Antibody mutations against a PRC-barrel protein

The surface this antibody Fv covers is a lysine-rich patch of loops, short helices and a strand, with a few nonpolar side chains among the charges. It belongs to a PRC-barrel domain-containing protein from Candidatus Thermoplasmatota. All structures and binding changes here are computed predictions, not measurements.

Target: MGDKSDEMMAGIKKKDPLSLLSRFVADKEGNRIGESISIYKDLLIIKKDGDYYAIPLKHVDELKGEEIHLKGIVQWKKAKELAEEWKKNV

Starting antibody: VH: QITLKESGPTLVKPTQTLTLTCTVSGFSHRWNQDHWIRQPPGKALEWLGVIYSDGVPDYNAAFMSRLTITKDNSKNQVVLTMNNMDPVDTATYYCARIDFDIMILHYWGQGTLVTVSS VL: DIQMTQSPSSLSASVGDRVTITCKASQDIEDDLAWYQQKPGKAPKLLIYDASNRATGVPDRFSGSGYGTDFTFTISSLQPEDIATYFCQQEEIVPFTFGQGTKLEIK

Backbone model:
């Protein structure tokens, strides 16, 4: 997604939840931490190193280019616990 | 501009079932998340439940046994059903929609007072 | 469930005064806290989200701060139209929970 539309959306708040699927996910500092694979309730499901984690959609800051950028540091233990409910329903 | 409006009966008798409909207008977004909240007179707001965009609900455990929330996205309607009403359930009932850009209950209906009395 | 304890429960102040209201969460909610204004007979109106961000159209005399469990809401210079009940809401996890509110009156 390197066209003019992507540049105009840089730094813009997320507008369509479906645009958050199949994206690299980066923390606040820009480090890639995994890929988005699904949305369940208000959770973004991320696959990382063969495991699944869930991040509340409210912690998504913006979609910038092909990456989802998060607002802060991931609470990995909590994120893994949140993903357990999704796992039971897939 | 998004508007929400609760409609349904304003007086129910104890043991009856309450059905309220929230109609959302003024904005069409296929990803939406709608909540029901009530406020007993002079008391704090109480969260009842949510229905997510995928049609999955979550309920406050205190009401879970008698509460059902459903939605019809084609009509932009969300329906609350609450069984076995009691006078302590007298409250103003609100529907509210998440503002997806900030993930906060930003859009609220005007509320409807439901009185439960014989 | 996360309990939200708000203080004071009521407050009387003069126009032009600085007003401060606090909210304490029973567990860490990061910045997942909103402040609402509610006038009698009306629905809540969002003022502050994520502890410190003003909602669109909210005057800059309204502000919020805090992280974790302790949060503060401030009206820098009270106006007559600010008479209302103010309450916080945690948005970290369902069930969402609300403070009992602070009823603000003009002296």
């Amino acid at each position: 997604m390197g066209d003019k539309s992507d540049e105009m959306m840089a730094g813009i708040k997320k507008k369509d939840p479906l645009s958050l699927l199949s994206r690299f996910v980066a923390d606040k500092e820009g480090n890639r931490i995994g890929e988005s694979i699904s949305i369940y309730k208000d959770l973004l499901i991320i696959k990382k190193d063969g495991d699944y984690y869930a991040i509340p959609l409210k912690h998504v800051d913006e979609l910038k280019g092909e990456e989802i950028h998060l607002k802060g540091i991931v609470q990995w233990k909590k994120a893994k616990e949140l993903a357990e409910e999704w796992k039971k329903n897939v | 501009q998004i508007t929400l409006k609760e409609s349904g009966p304003t007086l129910v008798k104890p043991t009856q079932t309450l059905t309220l409909t929230c109609t959302v207008s003024g904005f069409s977004h296929r990803w939406n998340q709608d909540h029901w909240i009530r406020q007993p007179p002079g008391k704090a707001l109480e969260w009842l439940g949510v229905i997510y965009s995928d049609g999955v609900p979550d309920y406050n455990a205190a009401f879970m046994s008698r509460l059902t929330i459903t939605k019809d996205n084609s009509k932009n309607q969300v329906v609350l059903t609450m069984n076995n009403m009691d006078p302590v359930d007298t409250a103003t009932y609100y529907c509210a929609r998440i503002d997806f850009d900030i993930m906060i209950l930003h859009y609220w209906g005007q509320g409807t007072l439901v009185t439960v009395s014989s | 469930d996360i309990q939200m304890t708000q203080s004071p429960s009521s407050l009387s102040a003069s126009v032009g005064d600085r007003v401060t209201i606090t909210c304490k969460a029973s567990q860490d909610i990061e910045d997942d806290l909103a402040w609402y204004q509610q006038k009698p007979g009306k629905a809540p109106k969002l003022l502050i989200y994520d502890a410190s961000n003003r909602a669109t159209g909210v005057p800059d005399r309204f502000s919020g701060s805090g992280y974790g469990t302790d949060f503060t809401f401030t009206i820098s210079s009270l106006q007559p139209e600010d008479i209302a009940t103010y309450f916080c809401q945690q948005e970290e996890i369902v069930p969402f929970t609300f403070g009992q509110g602070t009823k603000l009156e003009i002296k």

HC and LC mark the antibody's heavy and light chains, each numbered sequentially. The starting antibody is the first running best.

1. Problem: HC Arg30 grazes target Asp16 and Leu18, while HC Trp31 rests against target Pro17 and Leu57. Does HC Arg30Phe + HC Trp31Ile retain, exceed or fall short of the running best's binding? Solution: It is predicted to fall far short. No reliable pose emerges, so neither mutation can be singled out.

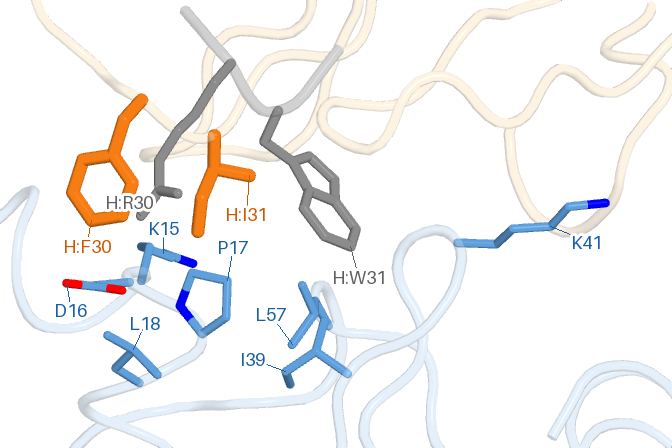
HC Arg30Phe + HC Trp31Ile near target Asp16, Pro17 and Leu57, with old side chains gray, new ones orange and target residues blue. The close-ups each come from a single predicted structure, whose polar contacts are dashed; the text goes by what most predictions agree on, which may be fewer bonds.

2. Problem: HC Tyr52 lies against target Lys41 and Asp42. Is binding better after HC Tyr52Gly, or not? Solution: Not. Predicted binding is much worse, and the antibody's placement becomes uncertain. Glycine has no side chain, which probably leaves this target loop without a surface to lean on.

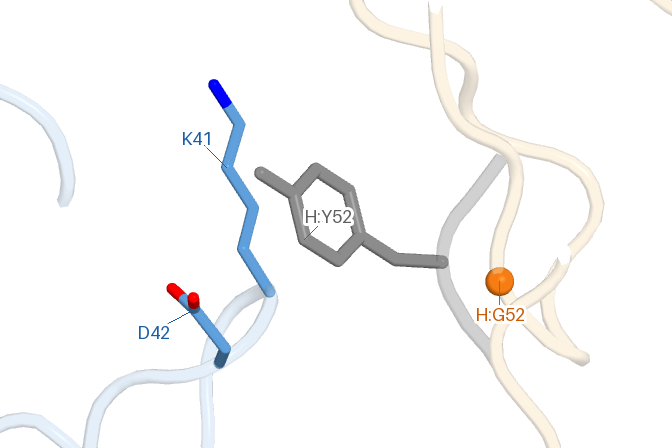
HC Tyr52Gly beside target Lys41 and Asp42.

3. Problem: HC Tyr52 touches target Lys41 and Asp42, while LC Asp32 and LC Asp50 form salt bridges with target Lys58 and Lys71, respectively. Would HC Tyr52Phe + LC Asp32Ala + LC Asp50Ser be worth keeping? Solution: No, modelled binding declines sharply, with no dependable pose. Removing two acids from a lysine-rich interface is a plausible cause, though the lost tyrosine hydroxyl may also matter.

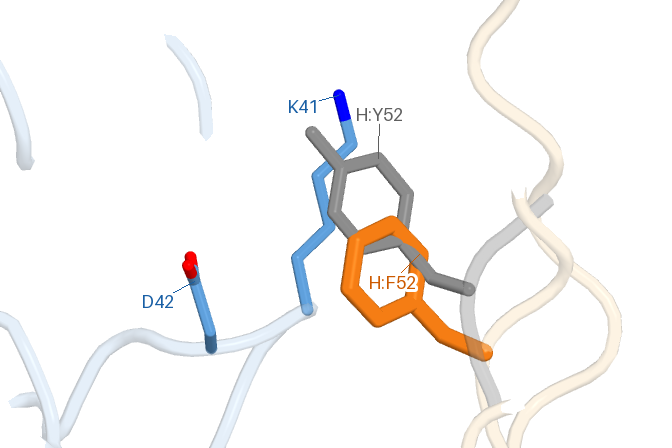
HC Tyr52Phe beside target Lys41 and Asp42.

4. Problem: HC Trp31 covers target Pro17 and Leu57. HC Met103 leans on target Lys58, which LC Glu91 only brushes. In which direction does HC Trp31Phe + HC Met103Gly + LC Glu91Asp push binding? Solution: Steeply downward, in the prediction. Without a credible pose, contacts cannot show whether one mutation or the combination is responsible.

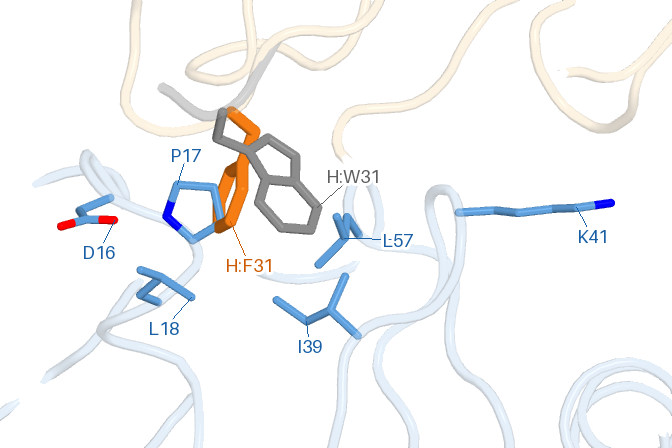
HC Trp31Phe near target Pro17, Ile39 and Leu57.

5. Problem: HC Arg30, in the first heavy-chain binding loop, lightly touches target Asp16 and Leu18. Would the HC Arg30Trp variant be expected to bind less well than the running best? Solution: Yes, weaker binding is predicted, and the pose is unsettled. The bulky indole may fit poorly beside target Asp16, where arginine offers flexibility and a complementary charge.

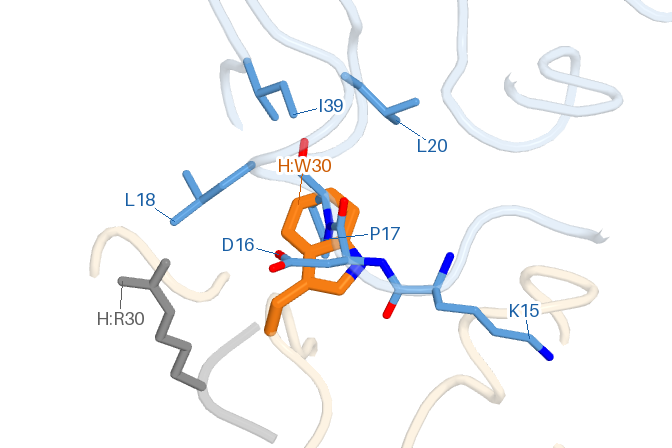
HC Arg30Trp near target Asp16, Pro17 and Leu18.

6. Problem: HC Asp58 forms a salt bridge with target Lys41. What is the likely effect of HC Asp58Asn? Solution: Likely a large loss in predicted binding, with no trustworthy pose. Asparagine is about the same size but neutral, which suggests that the negative charge itself matters here.

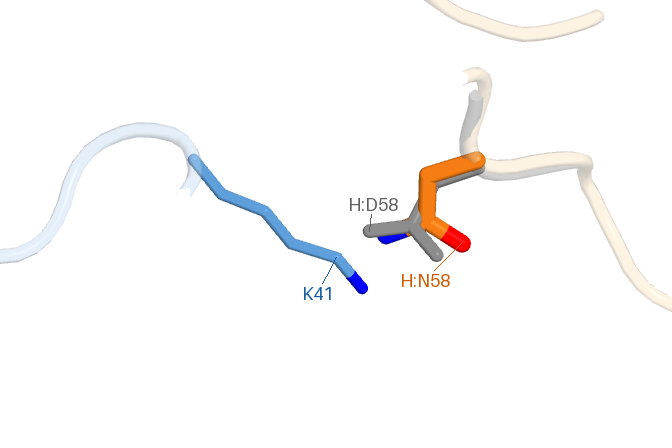
HC Asp58Asn beside target Lys41.

7. Problem: HC Trp31 contacts target Pro17 and Leu57, and HC Phe100 lies along target Lys14, Lys15 and Pro17. Does HC Trp31Pro + HC Phe100Gly retain, exceed or fall short of the running best's binding? Solution: It roughly retains it, as computed, but in a different pose. HC Pro31 meets target Ser22, Arg23, Phe24 and Glu35, while HC Gly100 skims target Leu21 and Ser22. The new contacts may compensate for the lost rings. The running best stays unchanged.

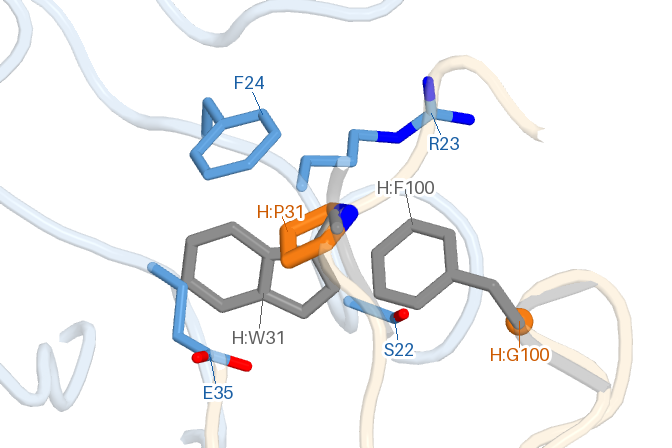
HC Trp31Pro + HC Phe100Gly with target Ser22, Arg23, Phe24 and Glu35.

8. Problem: HC Trp31 sits on target Pro17 and Leu57, HC Asp54 brushes target Tyr40 and Lys41, and LC Glu92 pairs with target Lys78. Is binding better after HC Trp31Arg + HC Asp54Leu + LC Glu92Arg, or not? Solution: Not. It is predicted to be far worse, with no clear placement. Adding two positive charges while removing two negative ones probably suits this lysine-rich surface badly.

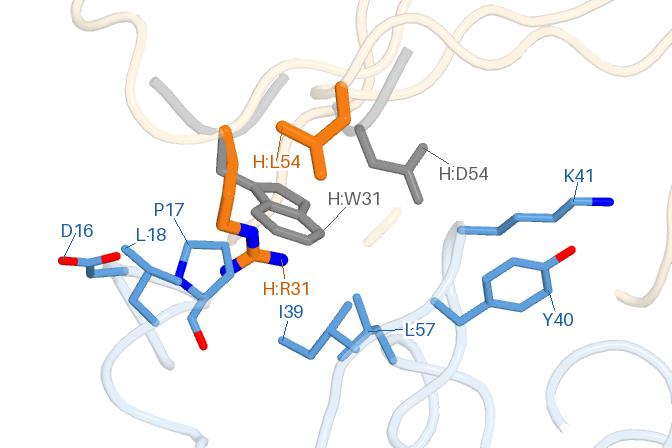
HC Trp31Arg + HC Asp54Leu near target Pro17, Tyr40, Lys41 and Leu57.

9. Problem: HC Tyr52 rests on target Lys41 and Asp42, and HC Asp101 makes a salt bridge with target Lys15. Would HC Tyr52Arg + HC Asp101Ser be worth keeping? Solution: No, expected binding drops greatly, and no convincing pose remains. Charge repulsion from target Lys41, the missing ring and the lost salt bridge could each contribute.

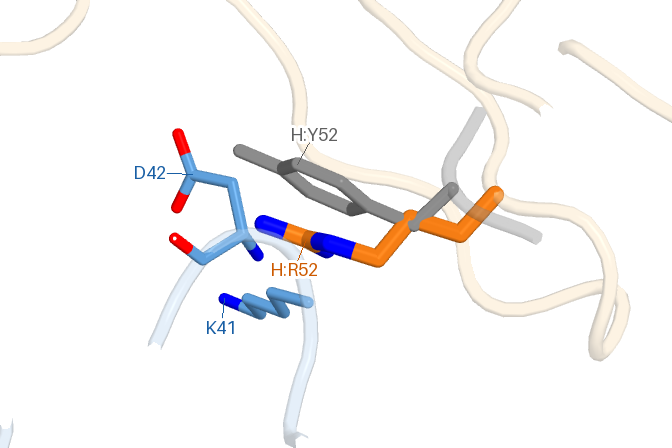
HC Tyr52Arg beside target Lys41 and Asp42.

10. Problem: HC Arg30 grazes target Asp16 and Leu18, LC Glu92 forms a salt bridge with target Lys78, and LC Ile93 has no lasting contact. In which direction does HC Arg30Tyr + LC Glu92Tyr + LC Ile93Thr push binding? Solution: Upward, by prediction, making this the running best. HC Tyr30 lies against target Asp16 and hydrogen-bonds to it, while neither new LC residue steadily touches the target. HC Phe100 loses its packing against target Lys14, as does HC Asp101 against target Lys15. The new contact may outweigh these losses, but the round does not separate the three mutations.

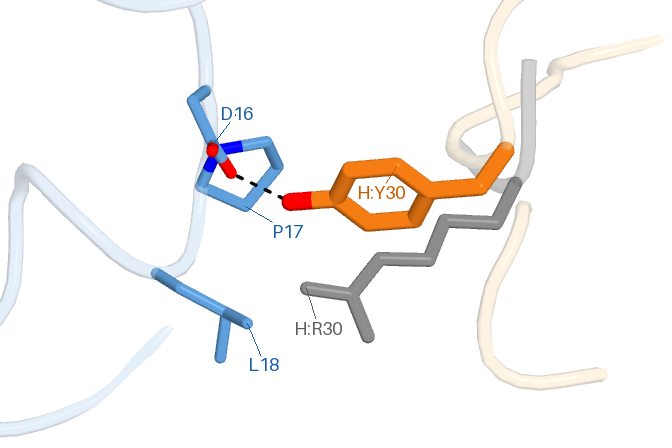
HC Arg30Tyr near target Asp16, Pro17 and Leu18.

11. Problem: HC Val56, in the second heavy-chain binding loop, touches target Lys41. Would the HC Val56Leu variant be expected to bind less well than the running best? Solution: No, better binding is predicted, and the mutation is carried forward. HC Leu56 keeps the contact with target Lys41 and also reaches Tyr40 on the target's strand. Its extra length probably buries more nonpolar surface.

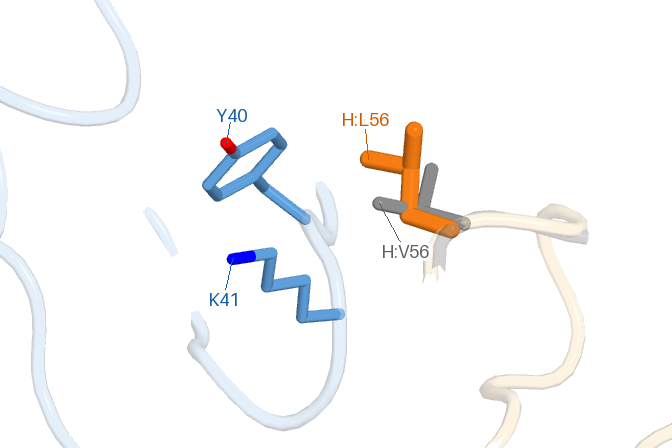
HC Val56Leu beside target Tyr40 and Lys41.

12. Problem: HC Phe100 now covers target Lys15, Asp16 and Pro17, HC Met103 contacts target Leu57 and Lys58, and LC Tyr92 skims target Lys58. What is the likely effect of HC Phe100His + HC Met103Asp + LC Tyr92Glu? Solution: Likely a loss in modelled binding, so the set is dropped. In a different pose, HC Asp103 forms a salt bridge with target Lys58, HC His100 just reaches target Lys71, and LC Glu92 has no stable partner. The new charge pair apparently cannot make up for the lost packing.

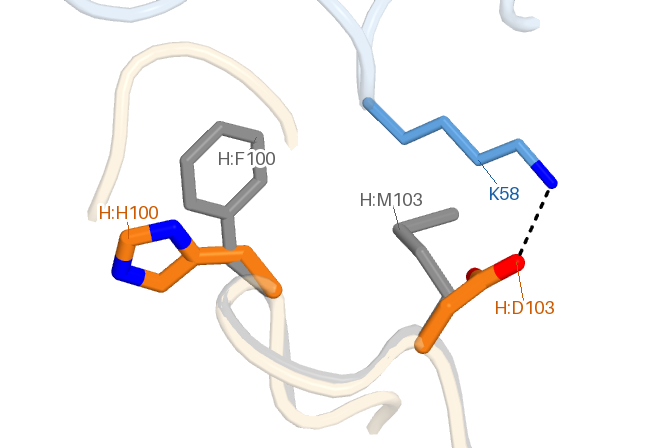
HC Phe100His + HC Met103Asp with target Lys58.

13. Problem: HC Tyr30 packs against and hydrogen-bonds to target Asp16 and Leu18, the latter through its backbone. HC Asp54 hydrogen-bonds to the backbone of target Lys41, and HC Phe100 covers target Lys15 through Pro17. Does HC Tyr30Arg + HC Asp54Asn + HC Phe100Gln retain, exceed or fall short of the running best's binding? Solution: It is predicted to retain about the same binding, and the running best stands. HC Arg30 forms a salt bridge with target Asp16 and a hydrogen bond with target Ser19. HC Gln100 touches target Lys15 and Pro17 and hydrogen-bonds to that lysine's backbone, while LC Tyr92 gains a hydrogen bond to target Lys78. HC Asn54 loses steady contact, so gains and losses seem to cancel.

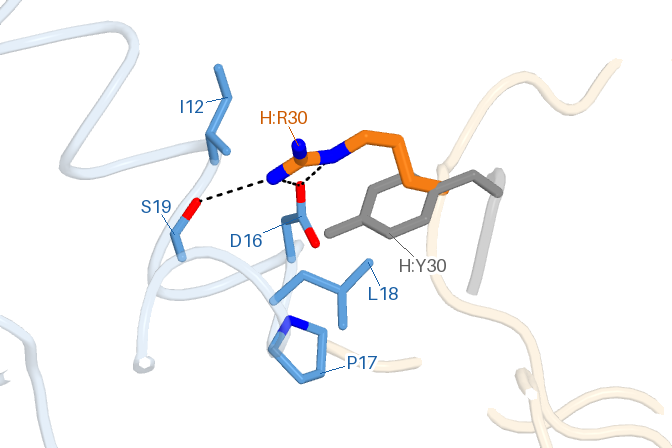
HC Tyr30Arg near target Asp16, Leu18 and Ser19.

14. Problem: HC Trp31 now rests on target Pro17, and HC Met103 on target Leu57 and Lys58. Is binding better after HC Trp31Phe + HC Met103Gly, or not? Solution: Better, yes, as computed, and both are kept. The pose shifts, and HC Phe31 nestles among target Ile12, Lys13, Pro17, Leu20, Ile39 and Leu57, while HC Gly103 hardly reaches target Lys58. HC Tyr30 trades its hydrogen bonds for packing against target Lys15 and Pro17, and HC Gln33 hydrogen-bonds to target Asp42. Together, the smaller residues may let the ring settle into this largely nonpolar cluster. The same pair appears in round 4, so the loss there may reflect LC Glu91Asp or the absence of the mutations adopted since.

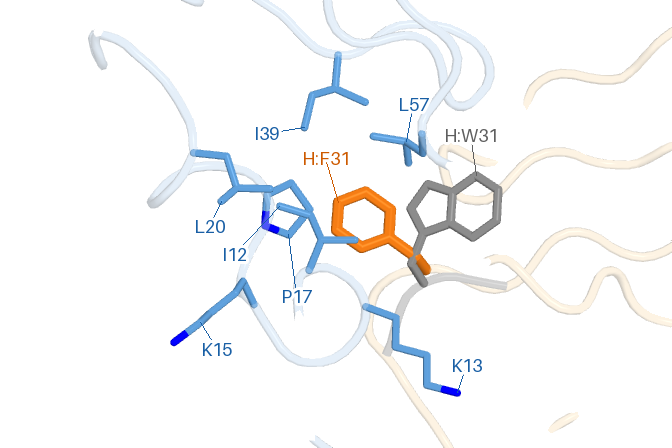
HC Trp31Phe with target Ile12, Pro17, Leu20, Ile39 and Leu57.

15. Problem: HC His29 leans on target Lys13, HC Asn32 has no lasting contact, and HC Ser53 hydrogen-bonds to target Asp42 through both backbone and side chain. Would HC His29Ser + HC Asn32Pro + HC Ser53Phe be worth keeping? Solution: Yes, predicted binding improves, and the set is adopted. HC Ser29 hydrogen-bonds to the backbone of target Lys13, HC Phe53 covers target Pro17, Ile39 and Lys41, and HC Phe100 gains target Ile12 and Lys13. HC Pro32 makes no steady contact but may stiffen its loop. Broader nonpolar packing plausibly outweighs the contacts lost with target Asp42, though no single mutation can be credited.

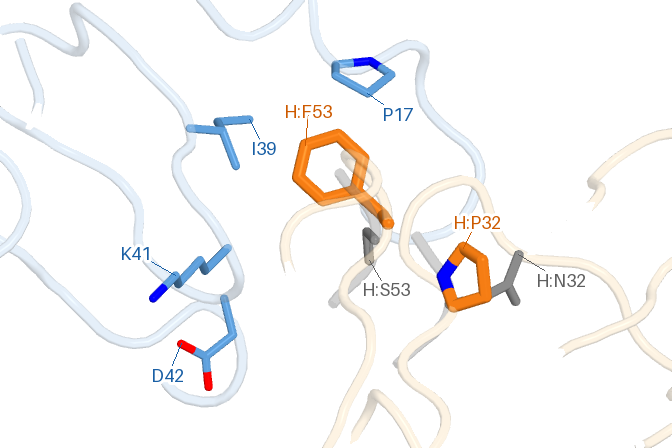
HC Ser53Phe + HC Asn32Pro with target Pro17, Ile39, Lys41 and Asp42.

The overall best design combines the mutations of rounds 10, 11, 14 and 15, and is predicted to bind far better than the start.

Final antibody: VH: QITLKESGPTLVKPTQTLTLTCTVSGFSSYFPQDHWIRQPPGKALEWLGVIYFDGLPDYNAAFMSRLTITKDNSKNQVVLTMNNMDPVDTATYYCARIDFDIGILHYWGQGTLVTVSS VL: DIQMTQSPSSLSASVGDRVTITCKASQDIEDDLAWYQQKPGKAPKLLIYDASNRATGVPDRFSGSGYGTDFTFTISSLQPEDIATYFCQQEYTVPFTFGQGTKLEIK

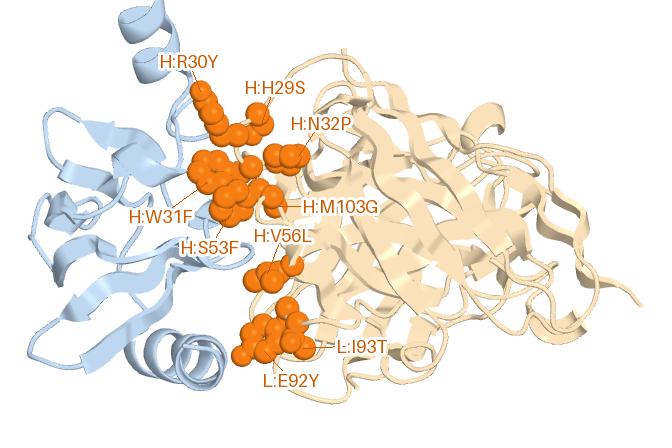
The whole final complex, with the target pale blue, the antibody pale orange and side chains that differ from the start as orange spheres.

For this target, the predictions favor an aromatic centre ringed by acids. HC Phe31 and HC Phe53 cover the nonpolar cluster around target Pro17 and Ile39, flanked by HC Tyr30 and HC Phe100, although arginine and glutamine are tolerated at those flanking positions in one combination. Along target Tyr40 to Asp42, the favored residues are tyrosine at HC 52, leucine at HC 56 and a negatively charged side chain at HC 58. In the final model, HC Asp101, LC Glu30 and LC Asp32 also pair with target Lys13, Lys78 and Lys58, respectively.

The predictions disfavor stripping the side chain from HC 52, neutralizing HC Asp58 and placing tryptophan at HC 30. Combinations that remove several acids, or remove acids while adding arginines near the target's lysines, also fare poorly. An extra salt bridge, however, is no guarantee of a predicted gain when packing is lost with it.